# A nanobody against a clostridial DUF1893 protein

The target is a DUF1893 domain-containing protein from Clostridia.

Target sequence: MNKQLTDLEIAKDLLYQENLTICIVKNGSVIHKSNQKGIYPMYEAITEKYQQLGGASVADRVIGRAAAMLNVYANTQDVFSEIVSKSAETILHNNEINLSYNQSVPYIKNRSQDDLCPIEKISSKVADTDYVILMSKIKEFLISVKILQEN

Starting nanobody, numbered sequentially along the chain: QVQLQESGGGLVQPGGSLTLSCAASGYTLSDYNSGWFRQAPGKENEGVAAILTSGGRKTYADSVKGRFTISRDNAKDTVYLRMNSLKPEDTAIYYCASFLWDKATRDFEAYWGQGTQVTVSS

Structure prediction before any mutation:
Amino acid sequence: MNKQLTDLEIAKDLLYQENLTICIVKNGSVIHKSNQKGIYPMYEAITEKYQQLGGASVADRVIGRAAAMLNVYANTQDVFSEIVSKSAETILHNNEINLSYNQSVPYIKNRSQDDLCPIEKISSKVADTDYVILMSKIKEFLISVKILQEN
Amino acid sequence: QVQLQESGGGLVQPGGSLTLSCAASGYTLSDYNSGWFRQAPGKENEGVAAILTSGGRKTYADSVKGRFTISRDNAKDTVYLRMNSLKPEDTAIYYCASFLWDKATRDFEAYWGQGTQVTVSS
């Protein structure tokens, strides 16, 4: 017997079935998905689809402080991550976004595990309601690593 | 022409209350995110509260949660910040802003008021 899947269950299933890094579902439909790493998929969802994101469910493999702030800014409702940072957990909780996760860590580290990842460093210097500053710094970073082209 | 005009600032004792108002003209206020920001002398501008157009979520800085309330009256094109239980640390110039990401420029379209002073002092 088939049961009705929630938007979050659909997003989680697709995350694994399609080997994605992020999947965003609203009203049973996929709004956004990507297999690109880092903050860019969530940034892209906001810059392209902001008005559609309110109330959506997000499955995202890694959620640090910046991604949590972007989820608040987008007004998502339910969030799953494999790895969440403590700062992200606090931000999502304080903004009444339902969070489930496999693992909580103090902060998101770089690949070498000897420092914060670049976006975690950037967001640590931005207050958790300063979405304009955060988005501007993310854009600068994405240009610097050549994910976005310079204008 | 687009304008934002704050009012309601002033001098208040610790524990007191103030309500700030921000009147918008020249655009439809509800098409944008609305926010209150503040800057104390020698400090960086910080976000205090916002109303986000994606679902109308209200967000607050940790330092003001439970004490401040943002609201918006779209019929009057006015944003409010009700501030209760004021502390000396809340002393700052308070600015209202409207902001929304513009895909074409890859930047925020943002409108700012000129600010209103709030001073919390015995």
């Amino acid at each position: 017997m088939n049961k009705q899947l929630t938007d979050l269950e659909i997003a989680k299933d697709l995350l694994y079935q399609e080997n994605l890094t992020i999947c965003i579902v609203k009203n049973g439909s996929v709004i956004h998905k990507s297999n690109q790493k880092g903050i860019y998929p969530m940034y892209e969802a906001i810059t392209e689809k902001y008005q559609q994101l309110g109330g959506a469910s997000v499955a995202d493999r890694v959620i640090g402080r910046a991604a949590a702030m972007l989820n608040v800014y987008a007004n998502t409702q339910d969030v799953f991550s494999e790895i969440v940072s403590k700062s992200a957990e606090t931000i999502l909780h304080n903004n009444e976004i339902n969070l489930s996760y496999n693992q909580s860590v103090p902060y998101i580290k770089n690949r070498s595990q000897d420092d914060l990842c670049p976006i975690e460093k950037i967001s640590s210097k931005v207050a958790d309601t300063d979405y304009v500053i955060l988005m501007s710094k993310i854009k600068e970073f994405l240009i610097s690593v050549k994910i976005l082209q310079e204008n | 022409q687009v304008q934002l005009q704050e009012s309601g600032g002033g001098l208040v004792q610790p524990g007191g209350s103030l309500t700030l108002s921000c009147a918008a003209s020249g655009y439809t206020l509800s098409d944008y995110n609305s926010g209150w920001f503040r800057q104390a002398p020698g400090k960086e501008n910080e976000g205090v509260a916002a109303i986000l157009t994606s679902g109308g979520r209200k967000t607050y800085a940790d330092s003001v949660k439970g004490r401040f309330t943002i609201s918006r009256d779209n019929a009057k094109d006015t944003v409010y910040l009700r501030m209760n239980s004021l502390k000396p640390e809340d002393t700052a110039i308070y600015y209202c802003a409207s902001f929304l990401w513009d895909k074409a420029t890859r930047d925020f379209e943002a409108y700012w008021g000129q600010g209103t002073q709030v001073t919390v002092s015995s």

None of these binders has been made or tested; all structures and binding effects are computed predictions.

## CDR contacts near target Tyr50 and Val132

The first candidate changes the binder's asparagine 33 to valine and arginine 106 to asparagine. Asn33 hydrogen-bonds to target Tyr50 and Tyr73, and Arg106 to Lys139 and Gln149. Predicted binding is far worse than that of the starting design, and the binder cannot be placed reliably. Valine cannot reproduce the tyrosine hydrogen bonds, a plausible cause, but either substitution could be responsible.

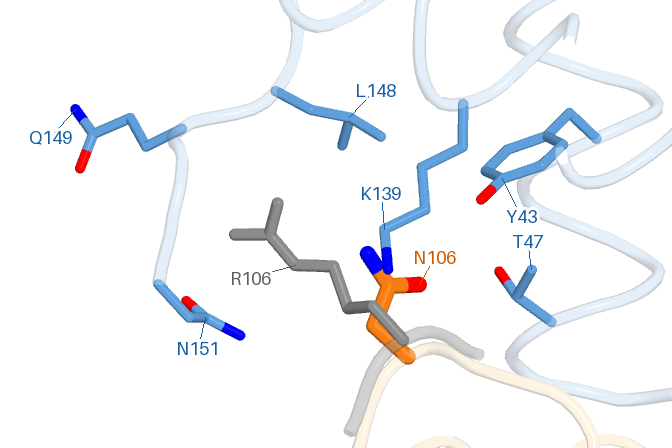
Arginine 106 to asparagine near target Lys139 and Gln149, with the old side chain gray, the new one orange and target residues blue. These views use one predicted model apiece and draw its polar contacts as dashes; the text counts only contacts that most of the models share.

The next candidate takes the binder's threonine 53, which hydrogen-bonds to target Gln51, to isoleucine. This strengthens predicted binding, giving a new best design so far. Ile53 lies against target Tyr50 and Gln51, and that nonpolar contact apparently outweighs both the lost bond and the contacts that neighboring Ser54 gives up with Tyr50.

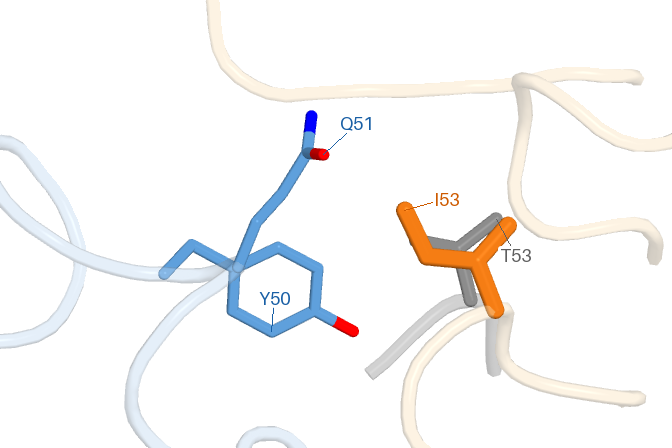
Threonine 53 to isoleucine beside target Tyr50 and Gln51.

On that background, the binder's glycine 55 goes to leucine and phenylalanine 99 to glutamine. Gly55 only grazes target Asn75, while Phe99 rests on Val132. The modelled hold loosens greatly, and no dependable arrangement emerges. A polar amide is a poor partner for valine, though the leucine cannot be cleared on this evidence.

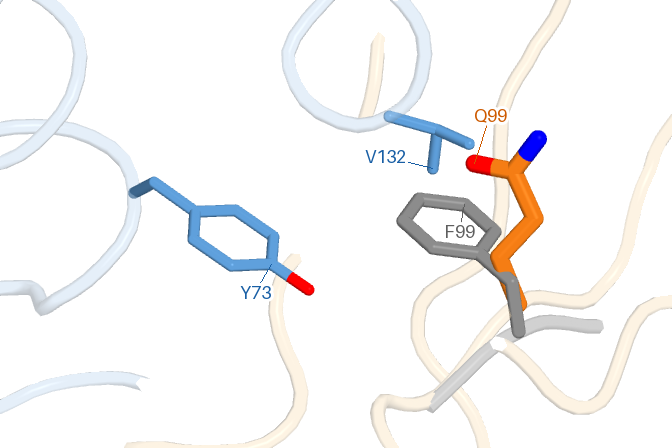
Phenylalanine 99 to glutamine near target Tyr73 and Val132.

Changing only the binder's phenylalanine 99 to threonine replaces the same ring over target Val132. Computed binding is far worse than that of the best design so far, again with an uncertain placement. Both polar replacements suggest that this spot needs a large hydrophobic side chain.

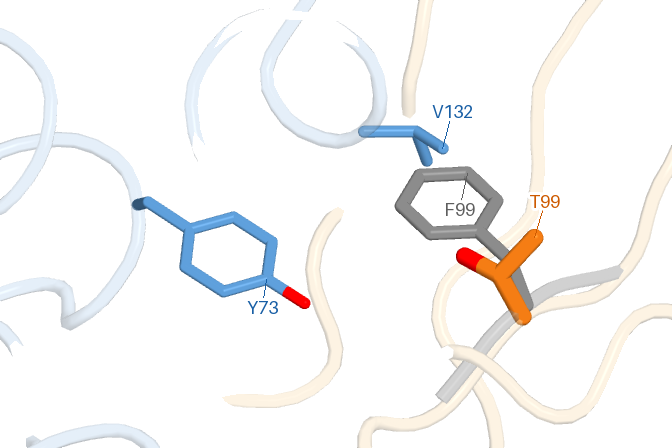
Phenylalanine 99 to threonine near target Tyr73 and Val132.

## CDR2 along the target's Asn75 loop

Next comes serine 54 to tyrosine in the binder. The serine hydrogen-bonds to the backbone of target Gly54 and Ala74 and touches Asn75. The substitution sharply weakens predicted binding. The ring reaches target Tyr50 and Gln51, but the side-chain bonds vanish and the binder's Ile53 loses Gln51. Tyrosine is probably too long to bond to backbone so close by.

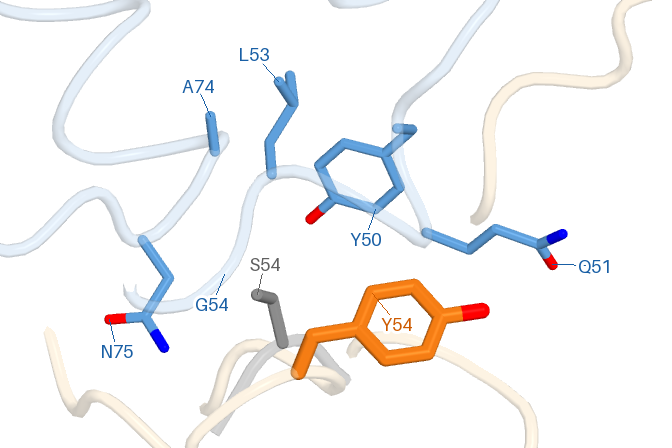
Serine 54 to tyrosine among target Tyr50, Gln51, Gly54, Ala74 and Asn75.

Another candidate changes the binder's arginine 57 to tyrosine. Arg57 runs along target Val72, Asn75 and Ile97, hydrogen-bonding to Asn75 and the backbone of Asn95. The predicted hold becomes much looser, with no trustworthy model of the complex. A rigid ring may be unable to follow the path of the flexible arginine.

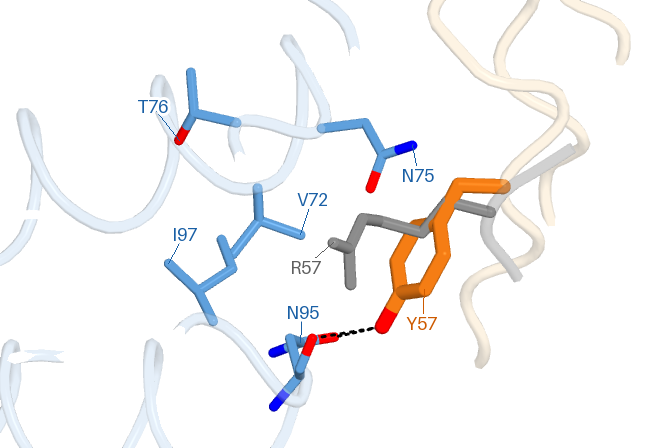
Arginine 57 to tyrosine near target Val72, Asn75, Asn95 and Ile97.

The binder's leucine 52 then goes to isoleucine, together with leucine 100 to phenylalanine. These leucines contact target Tyr73 and Tyr50, respectively. Modelled binding falls far below that of the best design so far, and the binder finds no convincing position. Both substitutions stay hydrophobic, so shape presumably matters at one or both sites.

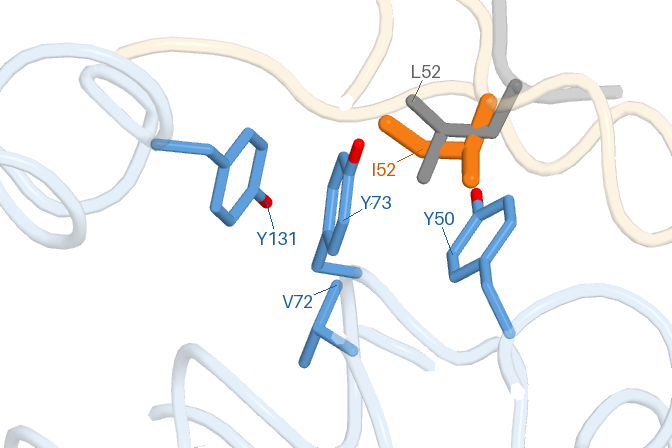
Leucine 52 to isoleucine near target Tyr50, Tyr73 and Tyr131.

The following candidate combines serine 54 to asparagine with threonine 105 to leucine in the binder. Ser54 bonds to the backbone of target Gly54 and Ala74, and Thr105 brushes Lys139 and Asn151. The pair strengthens predicted binding and joins Ile53 in the best design so far. Asn54 bonds to the backbone of target Tyr50 and Ala74 and fits against Tyr50, Gly54 and Ala74, while Leu105 bonds through its own backbone to Asn151. A compact amide seems well suited to exposed backbone, but the credit cannot be divided.

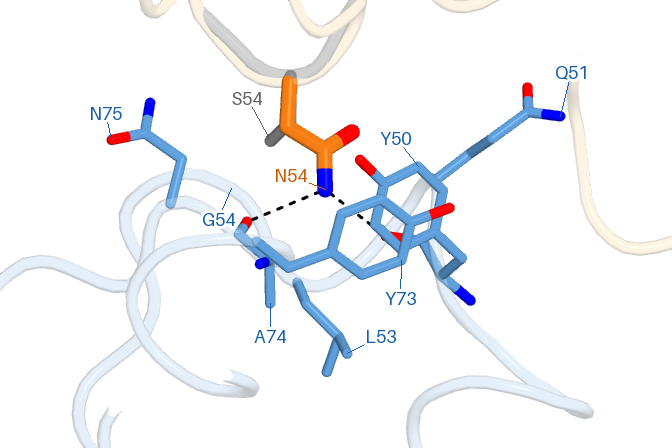
Serine 54 to asparagine among target Tyr50, Gly54, Ala74 and Asn75.

## CDR2 and CDR3 across the target's helices and loops

The binder's isoleucine 53 now goes to glutamine, with lysine 58 to threonine. Ile53 leans on target Tyr50 and Gln51; Lys58 has no lasting contact. The computed hold loosens. Gln53 hydrogen-bonds to target Gln51, as threonine did, but loses Tyr50, and the binder's Asn54 sits less snugly. Thr58 also makes no lasting contact, so the likelier cause is the loss of nonpolar surface at 53.

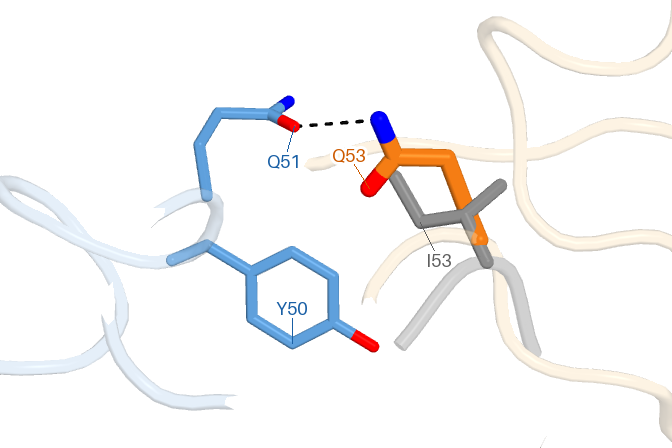
Isoleucine 53 to glutamine beside target Tyr50 and Gln51.

Arginine 57 to tyrosine returns, this time with the binder's leucine 105 to tyrosine. Here Arg57 hydrogen-bonds to target Val72, Asn75 and Asn95, and the Leu105 backbone to Asn151. Predicted binding is much poorer than that of the best design so far. Tyr57 bonds to target Asn95 but loses Val72 and the bond to Asn75. Tyr105 makes no stable contact, and the binder's Arg106 loses its bonds to Gln149 and Asn151. Given its earlier showing alone, Tyr57 may be enough to explain the drop.

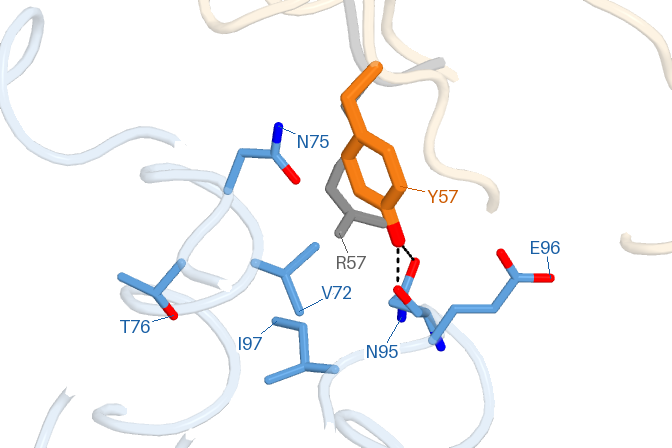
Arginine 57 to tyrosine near target Val72, Asn75 and Asn95.

Changing the binder's asparagine 54 to phenylalanine replaces the amide bonded to the backbone of target Tyr50 and Ala74. This greatly weakens modelled binding. The ring still touches target Tyr50, Gly54, Ala74 and Asn75, but the hydrogen bonds are gone, and the binder's Ile53, Arg57 and Trp101 each lose contact with a neighbor on the target. As with tyrosine, bulk seems to disturb the surrounding fit.

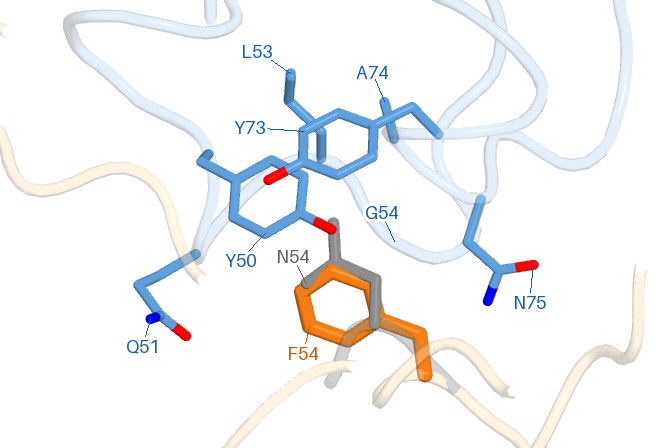
Asparagine 54 to phenylalanine among target Tyr50, Gly54, Ala74 and Asn75.

The next candidate takes the binder's arginine 57 to aspartate and leucine 100 to arginine. The former spans target Val72, Asn75 and Asn95, and the latter rests on Tyr50. The predicted hold slackens severely, leaving the binding geometry unresolved. Aspartate is short and may be repelled by backbone carbonyls, while arginine brings charge to a nonpolar contact; either could hurt.

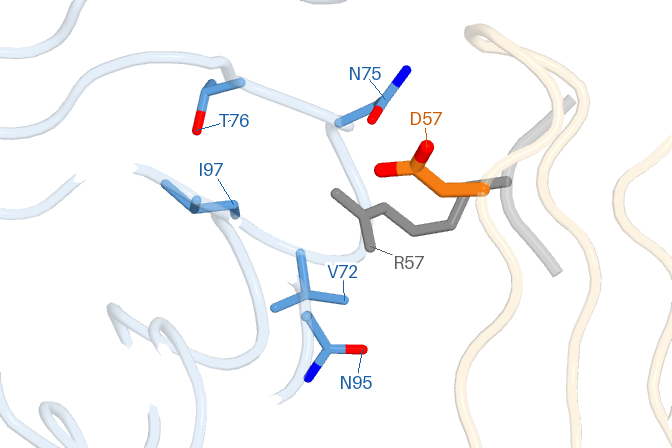
Arginine 57 to aspartate near target Val72, Asn75 and Asn95.

The binder's leucines against target Tyr73 and Tyr50 change next, leucine 52 to phenylalanine and leucine 100 to asparagine. Computed binding is far worse than that of the best design so far. Phe52 keeps target Tyr73 and adds Tyr131, and the binder's Asp107 gains a salt bridge to Lys139, but Asn100 hardly reaches Tyr50. Uncovering that tyrosine is a plausible cost, although the larger residue at 52 may contribute.

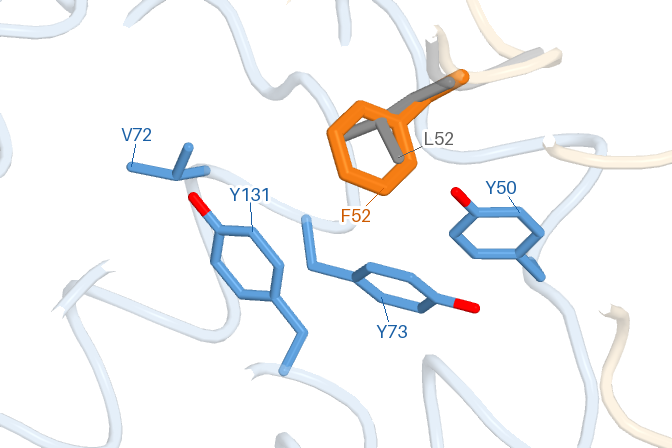
Leucine 52 to phenylalanine near target Tyr73 and Tyr131.

## The rim, from target Glu48 to Asn95 and the C-terminus

This candidate pairs the binder's arginine 57 to methionine with lysine 103 to glutamine. Arg57 hydrogen-bonds to target Val72, Asn75 and Asn95, and Lys103 forms a salt bridge with Glu48. The pair leaves predicted binding about unchanged and is not carried forward. Met57 lies along target Val72, Asn75 and Asn95 without hydrogen bonds, and Gln103 only skims Thr47 and Glu48. Unless the effects offset each other, the salt bridge is dispensable and a long, flexible chain at 57 matters more than its charge.

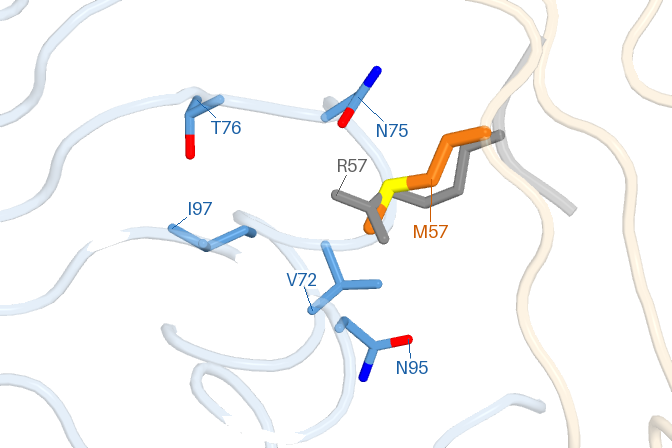
Arginine 57 to methionine near target Val72, Asn75 and Asn95.

The binder's threonine 59, which touches target Tyr131, then goes to histidine. The modelled hold loosens. His59 adds a hydrogen bond to target Tyr131 and a contact with Thr129, while the binder's Ile53 loses Gln51. These contacts do not clearly explain the decline.

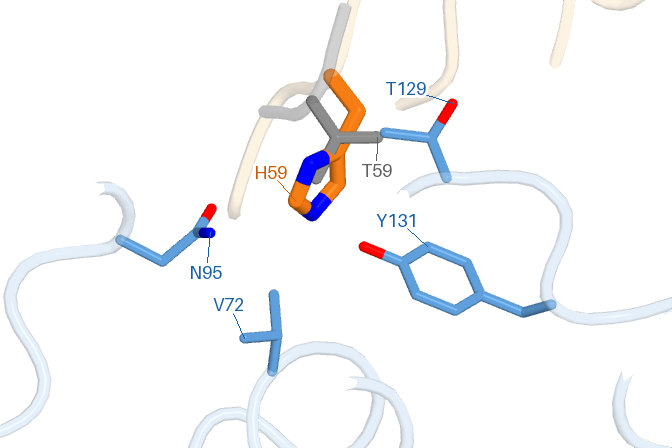
Threonine 59 to histidine near target Thr129 and Tyr131.

With arginine 57 to phenylalanine, the binder's side chain bonded to target Val72, Asn75 and Asn95 changes on its own. Predicted binding is far below that of the best design so far. Phe57 touches the same target residues as methionine did, yet the binder's distant Arg106 loses its bonds to Gln149 and Asn151. Since methionine also lacks hydrogen bonds, the ring's shape is the likelier problem.

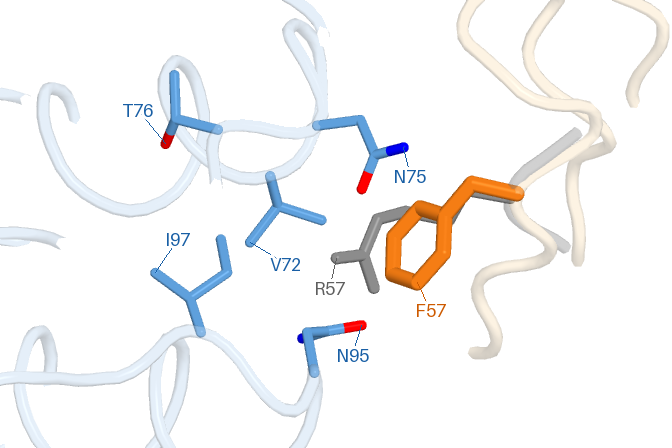
Arginine 57 to phenylalanine near target Val72, Asn75 and Asn95.

Another candidate changes the binder's glycine 55 to leucine and arginine 106 to glycine. Gly55 grazes target Asn75; Arg106 bonds to Gln149 and Asn151 and, through its backbone, to Lys139. Together they strengthen predicted binding, and both are kept. Leu55 settles against target Gly54, while Gly106 retains only the backbone bond to Lys139. Added nonpolar contact or a freer CDR3 could explain the gain. The result also points to Val33 and Gln99 as the likelier culprits in the earlier pairs involving these positions.

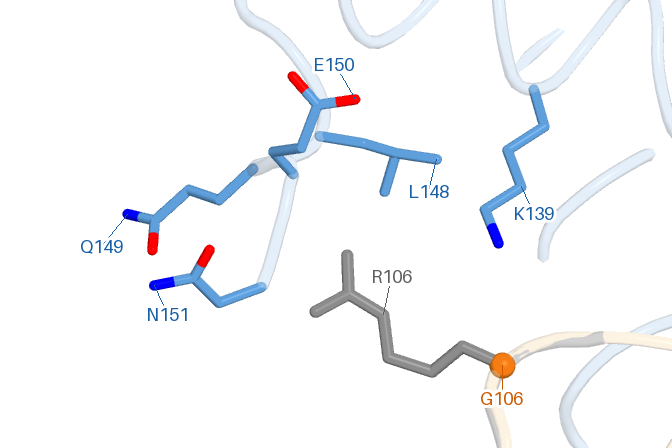
Arginine 106 to glycine near target Lys139, Gln149 and Asn151.

## The whole interface

That candidate is the best overall, carrying Ile53, Asn54, Leu55, Leu105 and Gly106. Its interface is modelled with confidence, and its predicted binding is far better than that of the starting nanobody.

Final sequence: QVQLQESGGGLVQPGGSLTLSCAASGYTLSDYNSGWFRQAPGKENEGVAAILINLGRKTYADSVKGRFTISRDNAKDTVYLRMNSLKPEDTAIYYCASFLWDKALGDFEAYWGQGTQVTVSS

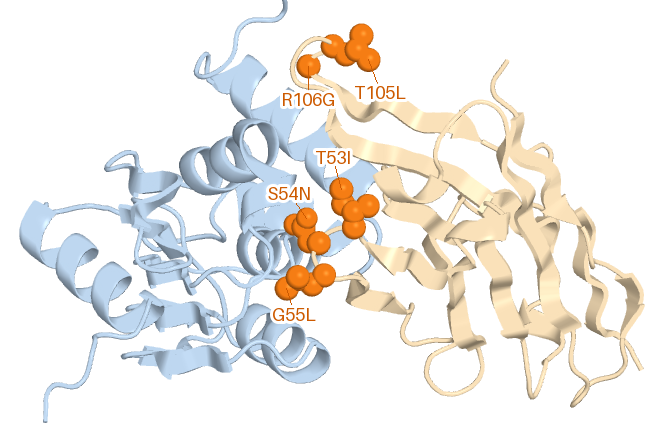
The final complex, with the target pale blue, the binder pale orange and side chains that differ from the start as orange spheres.

The predictions favor a binder that covers the target's Tyr50, Tyr73 and Val132 with closely fitting hydrophobic side chains: isoleucine at 53, phenylalanine at 99 and, on evidence from paired substitutions, leucines at 52 and 100. The binder's Asn33 bonds to both tyrosines and looks worth keeping. Its Trp101 and Phe108 extend the contact to target Met135, though neither was varied.

Along the target's Asn75 loop, the models prefer a small hydrogen-bonding residue at binder position 54 and a long, flexible one at 57, with room for leucine at 55. Threonine fares better than histidine at 59. At 106 the backbone bond to target Lys139 appears sufficient, and the charge at 103 may be optional. The predictions argue against aromatic rings at 54 or 57 and against polar replacements at 53, 99 or 100.